Shaping a minibinder for a tetracycline repressor-like protein

The target is a Burkholderiales protein containing a tetracycline repressor-like C-terminal domain of group 31. The site spans two helical stretches and an adjoining loop, and the binder is a 63-residue miniprotein.

Target sequence: MERDRKTVIADAAIALLASGGSKGLTHRAVDAQAGLPAGSTSFYCRTRQELLTLALLRHAALDMADLQADAQRMSRLEWRADDFIDLLTERVADWLSPAKRTRLLARFELFMMASRDPELAAIVTQQRQHFLAATEVALSRAGVADPAGLAPMVLVTVDALLLDQISASGPMLSRAQQQAMFSMVLNKGGLR

Starting binder: MKSSTKNFAIFIAIFAAFLANLGEEPSKEEVKKEYNKDGEATEEELEEIDEIYDEFKRIKERN

Folding the sequences together gives this model.
Amino acid sequence: MERDRKTVIADAAIALLASGGSKGLTHRAVDAQAGLPAGSTSFYCRTRQELLTLALLRHAALDMADLQADAQRMSRLEWRADDFIDLLTERVADWLSPAKRTRLLARFELFMMASRDPELAAIVTQQRQHFLAATEVALSRAGVADPAGLAPMVLVTVDALLLDQISASGPMLSRAQQQAMFSMVLNKGGLR
Amino acid sequence: MKSSTKNFAIFIAIFAAFLANLGEEPSKEEVKKEYNKDGEATEEELEEIDEIYDEFKRIKERN
């Protein structure tokens, strides 16, 4: 019950960040967005910091759930580098899809706010550590050479592709070019 | 290829479920309890989950 309400509030906060950025996010706006009685958000999140924290934790959980789904796909096959390239390309496409674009916009708003807010920065850092560890273990178990060197390059490449599309109507790089970028990362077996 | 890709996927699912609870990370004991919730895990399977947890935590703490 309480978790359900915090999830509703978090999702409303994500929507407001996506549509109006930081300025659009207030307790009253969240109540209205979520269809909750006035004061509902203040009951669960007394401060703006708590509200931002809730939104960022929700965003991180949703991204981790997507990674869990990808890991399930990995578990059914003996993975090769080409399978991983396809998975990464599809992950980028899925996060850019209309269904997940709101969450992606909120992600970049929250990450930029975190650059100036140590409490939010700690959460972003933890999320990156989770993704980095999951990616490195996945690469290792897929038999890719130098998982420790490649994992951060994979994450940066995904972020760069997402950022390229956040404000534009179409991709600068075709799907084939995106696959080529991931192929270059994974086939190096590590860097200098 | 490694026989443990199934157990890695299960580990990630458990970890993701705990994070959905307001960012709470599971302990090793919580992961093992959830993995063995039906009481049917072998010792070998539990050892593999321990290794995955330790590898994940080591990588996380390195960075």
């Amino acid at each position: 019950m309480e978790r359900d309400r915090k999830t509703v509030i978090a999702d409303a906060a994500i929507a407001l960040l996506a549509s109006g950025g930081s300025k659009g996010l207030t307790h009253r706006a969240v109540d209205a967005q979520a269809g909750l009685p006035a004061g509902s958000t203040s009951f669960y999140c007394r401060t703006r910091q708590e509200l931002l924290t809730l939104a960022l934790l929700r965003h991180a959980a949703l991204d981790m759930a997507d990674l869990q789904a990808d890991a399930q796909r990995m578990s059914r096959l003996e993975w090769r580098a080409d399978d991983f390239i396809d998975l990464l390309t599809e992950r980028v496409a899925d996060w850019l899809s209309p269904a997940k674009r709101t969450r992606l916009l909120a992600r970049f708003e929250l990450f930029m706010m975190a650059s100036r807010d140590p409490e939010l920065a700690a959460i972003v850092t933890q999320q990156r550590q989770h993704f980095l560890a999951a990616t490195e273990v996945a690469l290792s178990r897929a038999g890719v050479a130098d998982p420790a060197g490649l994992a951060p390059m994979v994450l940066v490449t995904v972020d760069a592709l997402l950022l390229d599309q956040i404000s534009a109507s179409g991709p600068m790089l075709s799907r084939a070019q995106q696959q080529a970028m991931f192929s270059m990362v994974l086939n190096k077996g590590g860097l200098r | 290829m490694k026989s443990s890709t199934k157990n890695f996927a299960i580990f990630i699912a458990i970890f993701a479920a705990f994070l959905a609870n307001l960012g709470e990370e599971p302990s090793k004991e919580e992961v093992k309890k959830e993995y063995n919730k039906d009481g049917e895990a072998t010792e070998e399977e539990l050892e593999e989950i321990d290794e995955i947890y330790d590898e994940f935590k080591r990588i996380k703490e390195r960075n």

All structures and binding changes here are computed, and none is confirmed by measurement. Each step makes several replacements in the baseline, the best design so far, so no outcome can be pinned on one alone.

Could F8L and E25D give the binder a tighter hold on the target? No, the predicted hold is far looser. The binder's Phe8, in helix 1, rests on the target's Ala134, Val137 and Ala138, while its loop residue Glu25 hydrogen-bonds to Gln126 and His130. Both new side chains are shorter and may fall short, though no reliable pose emerges to show it.

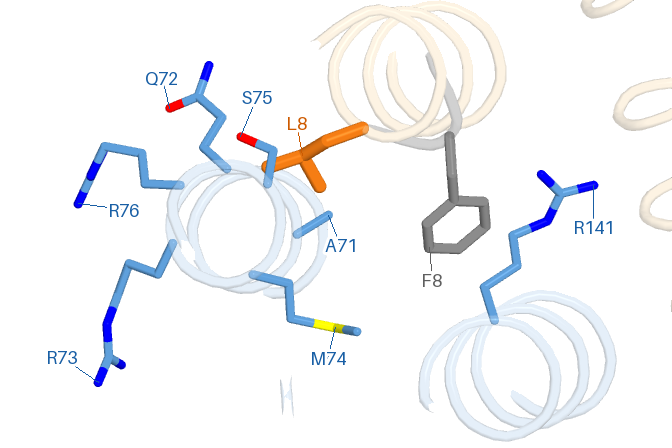
F8L near target Ala71, Met74 and Arg141, with the old side chain gray, the new one orange and target residues blue. Throughout, dashed lines are the polar contacts of just the one model drawn; the text follows the consensus of the predictions, so the two can differ.

In what direction, if any, would S4A and F15W move binding? Sharply downward, by prediction. Alanine lacks the hydroxyl with which the binder's Ser4 can bond to the target's Arg141, and tryptophan may crowd the target's His130, where Phe15 sits. The variant's placement is uncertain.

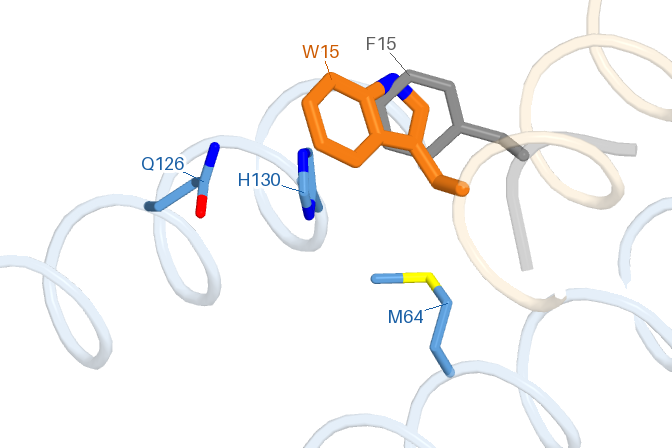
F15W with target Met64, Gln126 and His130.

What is your best estimate: do L19A and F56Y strengthen, weaken or preserve binding? They weaken it greatly, by this estimate. The binder's Leu19 covers the target's Met64 and His130, and Phe56, in helix 3, lies on His130, Ala133 and Ala134. Removing nonpolar surface while adding a hydroxyl may spoil this patch, but there is no dependable complex to inspect.

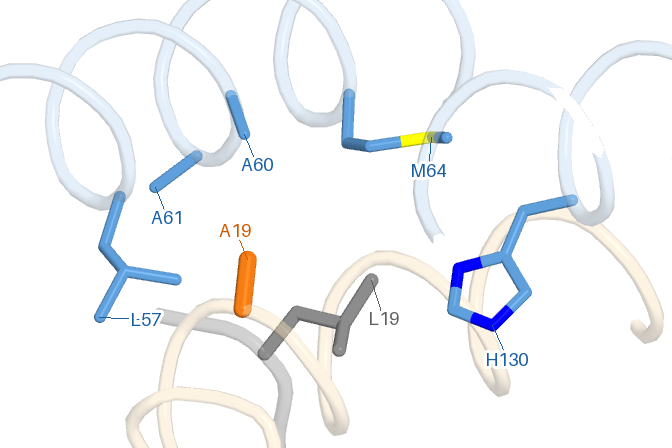
L19A with target Ala61, Met64 and His130.

Could I52P and I59T tighten the hold? No, it is expected to loosen greatly. These helix 3 isoleucines lean on the target, Ile52 on Arg141 and Ile59 on Ala133 and Glu136. Proline tends to break helices and threonine is more polar, which may be why the variant finds no convincing position.

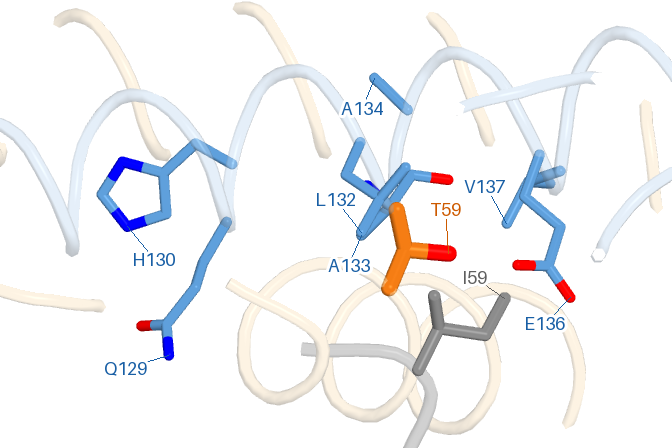
I59T with target Ala133, Glu136 and Val137.

Which way would A20V and F56I move binding? Far downward in the prediction, with the pose unresolved. The binder's Ala20 only grazes the target's Ala61, so Phe56 has more to lose. Branched isoleucine probably cannot copy the fit of a flat ring over the target's alanines.

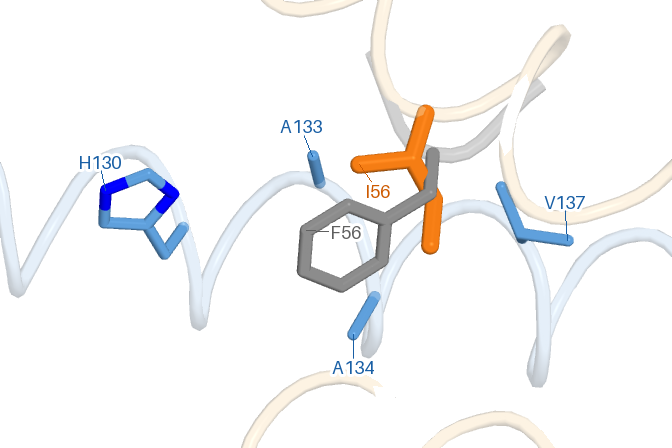
F56I with target His130, Ala133, Ala134 and Val137.

Would you expect F56Y and I59F to strengthen, weaken or preserve binding? The estimate is a large weakening. Both binder positions meet the target's Ala133, and enlarging them together may overfill the space, although no trustworthy arrangement is found.

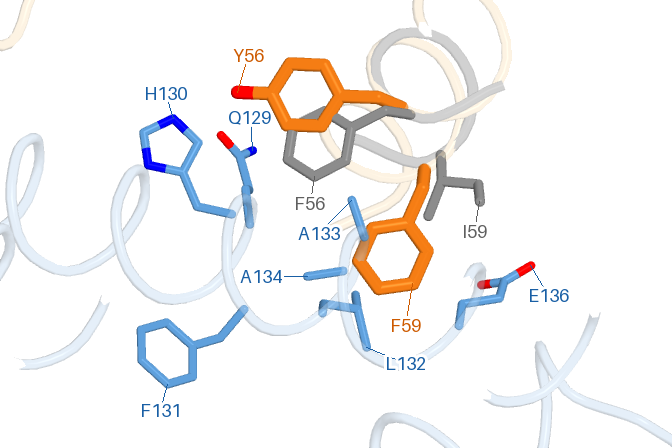
F56Y and I59F with target His130, Ala133, Ala134 and Glu136.

Could I10T and L22I give a tighter hold? Yes, a far tighter predicted hold, and both carry forward into a new baseline. The binder's Thr10 just brushes the target's Ser75, where Ile10 had no lasting contact, and Ile22 gives up Leu22's contact with the target's Lys6.

These local changes explain little. Elsewhere, the binder's Thr5 gains a backbone hydrogen bond to the target's Trp79 and settles against Trp79 and Arg141, while Ala9 leaves the target's Ala71 and Ile12 leaves Met64 and Gln68. Helix 1 seems to reseat, anchoring its start at the target's loop.

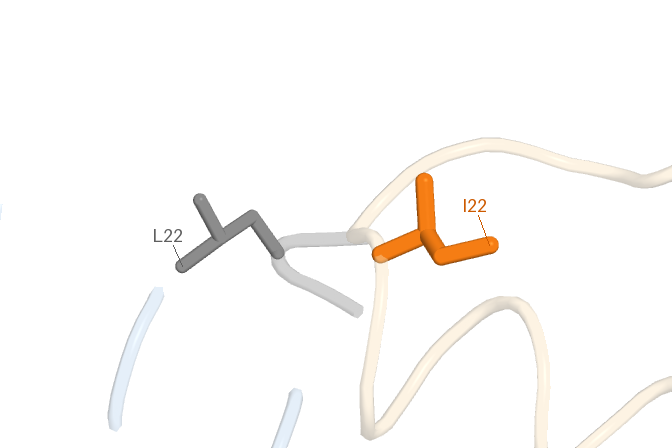
L22I, with no target residue near enough to be drawn.

Where would E55Y, F56I and R62N take binding? Steeply downward, as computed. The binder's Glu55 and Arg62 form salt bridges with the target's Arg141 and Glu136. Neutral replacements cannot keep those charge pairs, and the Phe56 ring over Ala133 and Ala134 goes too. No clear binding mode remains.

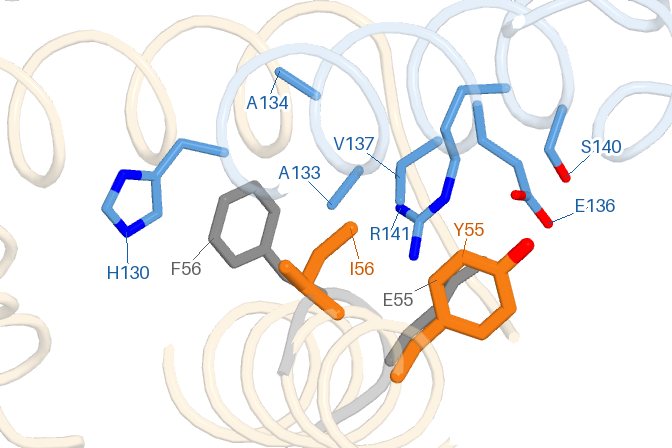
F56I and E55Y with target Ala133, Ala134, Val137 and Arg141.

Do T5S, A20I and K60A strengthen, weaken or preserve binding? They weaken it greatly, by this estimate. The binder's Thr5 hydrogen-bonds to the target's Glu78 and Trp79, whereas Ser5 hardly reaches Trp79, and the binder's neighboring Lys6 loses Ser75 and Leu77. Ile20 trades the target's Met64 for Ala61, and Ala60 loses His130 but bonds to Gln129 through its backbone. Despite some new packing elsewhere, the loop anchor slips, perhaps because threonine's methyl group helps seat it.

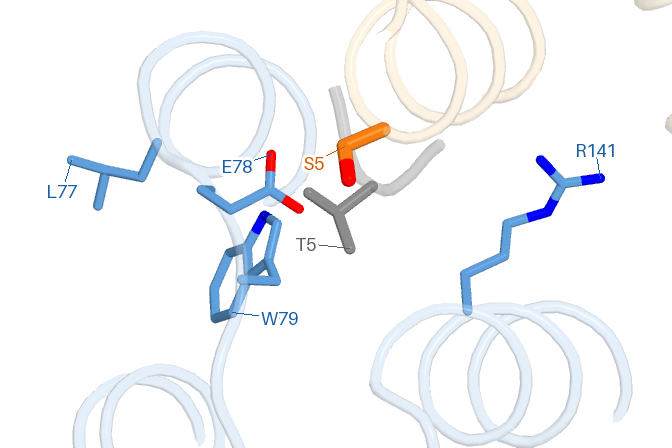
T5S with target Leu77, Glu78, Trp79 and Arg141.

Could F15S, A17N and I59V tighten the hold? Yes, the modelled hold is tighter, and all three join the baseline. The binder's Phe15 by now only skims the target's His130, whereas Ser15 hydrogen-bonds to it, so a small polar group seems to suit this spot. Asn17 keeps the contact with Gln68, and Val59 adds Val137 to Ala133 and Glu136. The binder's Thr5 and Lys6 also gain backbone bonds to the target's Glu78, although Glu25 loses its bond to His130 and Asn63 leaves Leu132.

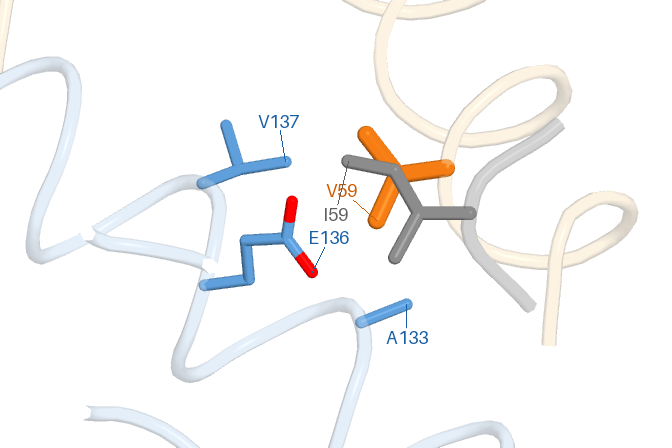
I59V with target Ala133, Glu136 and Val137.

In what direction would K6R and E48A move binding? Far downward, the prediction says. The binder's Lys6 lies along the target from Ser75 to Glu78, but Arg6 scarcely touches Ser75, and Thr5 loses its backbone bond to Glu78. Ala48 forfeits Glu48's salt bridge with the target's Arg141. Keeping the positive charge at position 6 does not preserve the fit.

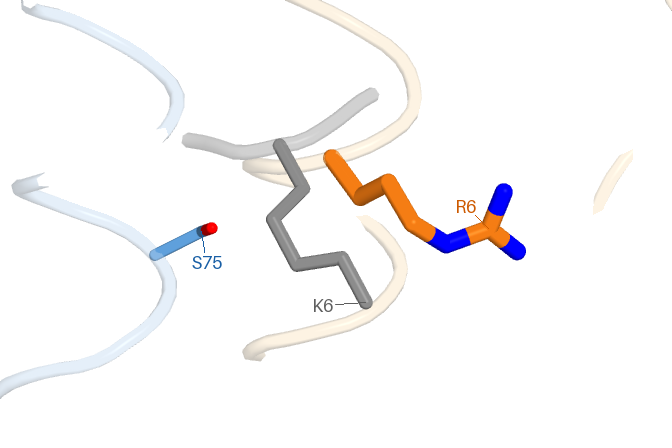
K6R with target Ser75.

What would you estimate for S4E and F56L: stronger, weaker or similar binding? Much weaker, by this estimate, with no settled pose. The binder's Ser4 sits loosely by the target's Glu78 and Arg141, and a glutamate could be repelled by the former. Leucine keeps position 56 nonpolar but removes the ring covering His130, Ala133 and Ala134.

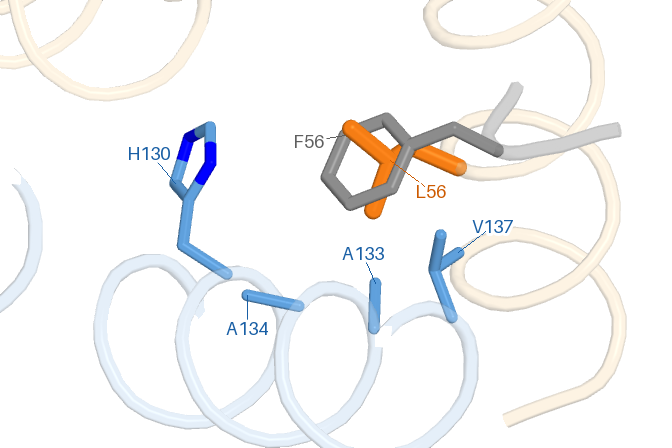
F56L with target His130, Ala133, Ala134 and Val137.

Could T5S, F8K and N17F give a tighter hold? No, a far looser one is predicted. Ser5 again alters the loop anchor, and Phe17 brings bulk beside the target's Gln68. Lys8 would put a positive charge where Phe8 meets Ala134, Val137, Ala138 and the likewise positive Arg141. That looks costly, though the variant cannot be placed reliably.

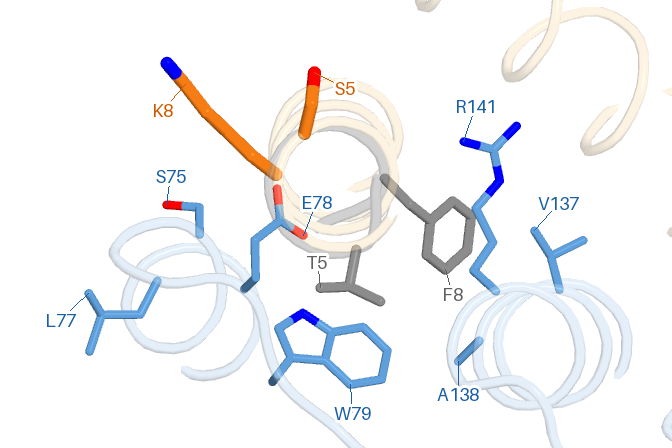
F8K and T5S with target Trp79, Val137, Ala138 and Arg141.

Which way would I12V, A20M and V59I move binding? Strongly downward in the calculation, leaving the pose in doubt. The binder's Ile12 spans the target's Leu67, Ala71 and Ala134, and valine may underfill that space. Methionine may crowd Met64 and Ala65, where Ala20 now rests. Isoleucine at 59 served in earlier baselines, so it is a less likely cause.

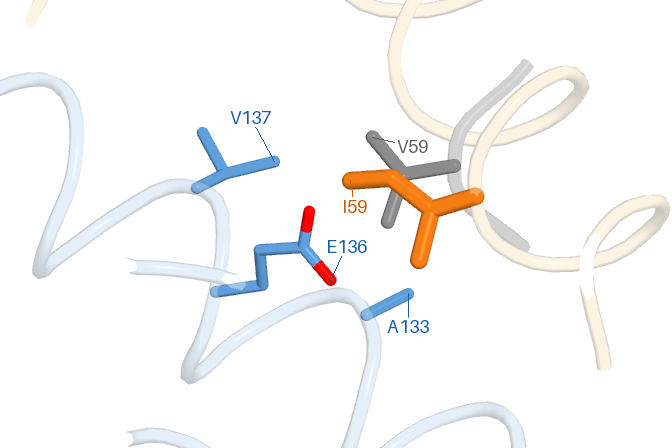
V59I with target Ala133, Glu136 and Val137.

Do I12L, A13L and A16M strengthen, weaken or preserve binding? They weaken it greatly, by this estimate. The binder's Leu12 retains Ala134 but loses Leu67 and Ala71, and Leu13 moves from the target's Ala71 and Gln72 to Gln68. Met16 merely brushes His130, where Ala16 nestled against Met64, Leu67 and Gln68. The binder's Lys6 also loses its bond to Glu78, suggesting that added bulk pushes helix 1 out of its seat.

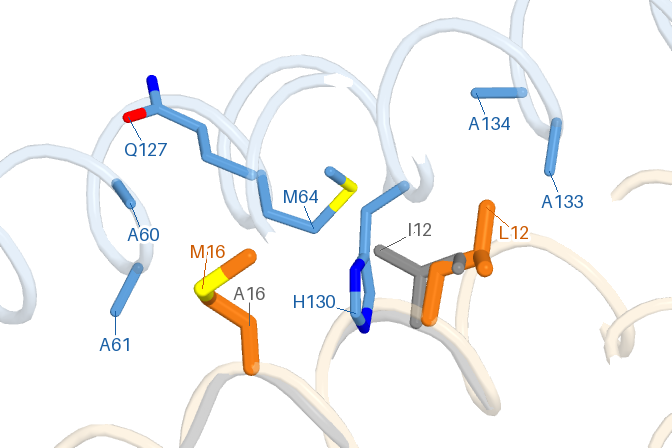
A16M and I12L with target Met64, His130 and Ala134.

Could I12Q and L19D tighten the hold? No, the computed hold is far looser, and no credible complex forms. The binder's Ile12 and Leu19 cover largely nonpolar target surface, including Leu67 and Met64. Burying an amide and a charge there would probably cost favorable contacts with water for little return.

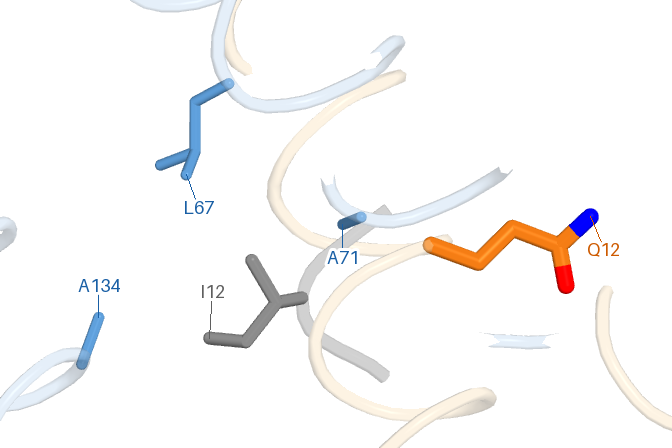
I12Q with target Leu67, Ala71 and Ala134.

In what direction would A9I, N21Y and I52Q move binding? Far downward, by prediction. The binder's Ala9 fits against the target's Met74 and Ser75, where isoleucine may be too large. Gln52 makes a contact with Arg141 more polar, while Asn21 has no regular target partner to lose. The new contacts cannot be determined.

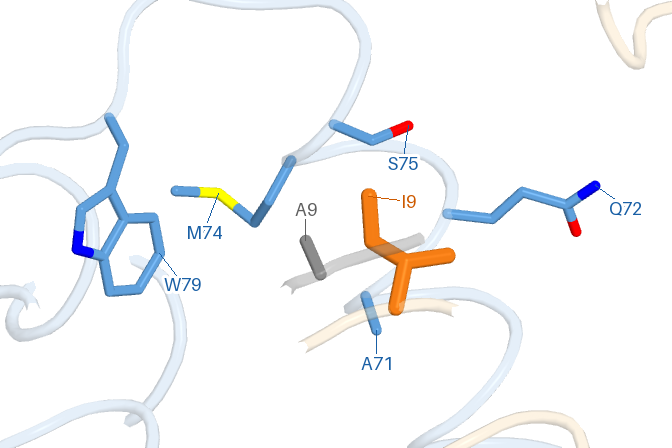
A9I with target Ala71, Met74, Ser75 and Trp79.

The best design overall carries I10T, F15S, A17N, L22I and I59V. It is predicted to bind far better than the start, with a confidently modelled interface.

Final binder: MKSSTKNFATFIAISANFLANIGEEPSKEEVKKEYNKDGEATEEELEEIDEIYDEFKRVKERN

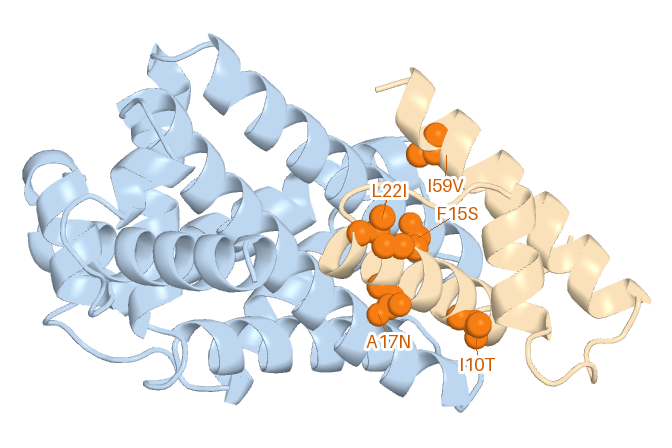
The whole final complex, with the target pale blue, the binder pale orange and side chains that differ from the start as orange spheres.

The predictions favor a binder whose Thr5 and Lys6 grip the target's loop around Glu78 and Trp79. Along helix 1, they favor nonpolar Phe8, Ile12 and Leu19, small alanines at 9, 13, 16 and 20, and a serine at 15 that bonds to the target's His130. On helix 3, they favor the Phe56 ring over the target's Ala133 and Ala134, flanked by nonpolar Ile52 and Val59. Charges pair around that patch, the binder's Glu48 and Glu55 with the target's Arg141, and its Arg62 with Glu136.

Bearing in mind that replacements come in groups, the predictions argue against enlarging those alanines, putting polar groups at binder positions 8, 12 or 19, removing salt bridges, or making even conservative swaps at 5, 6, 12 and 56.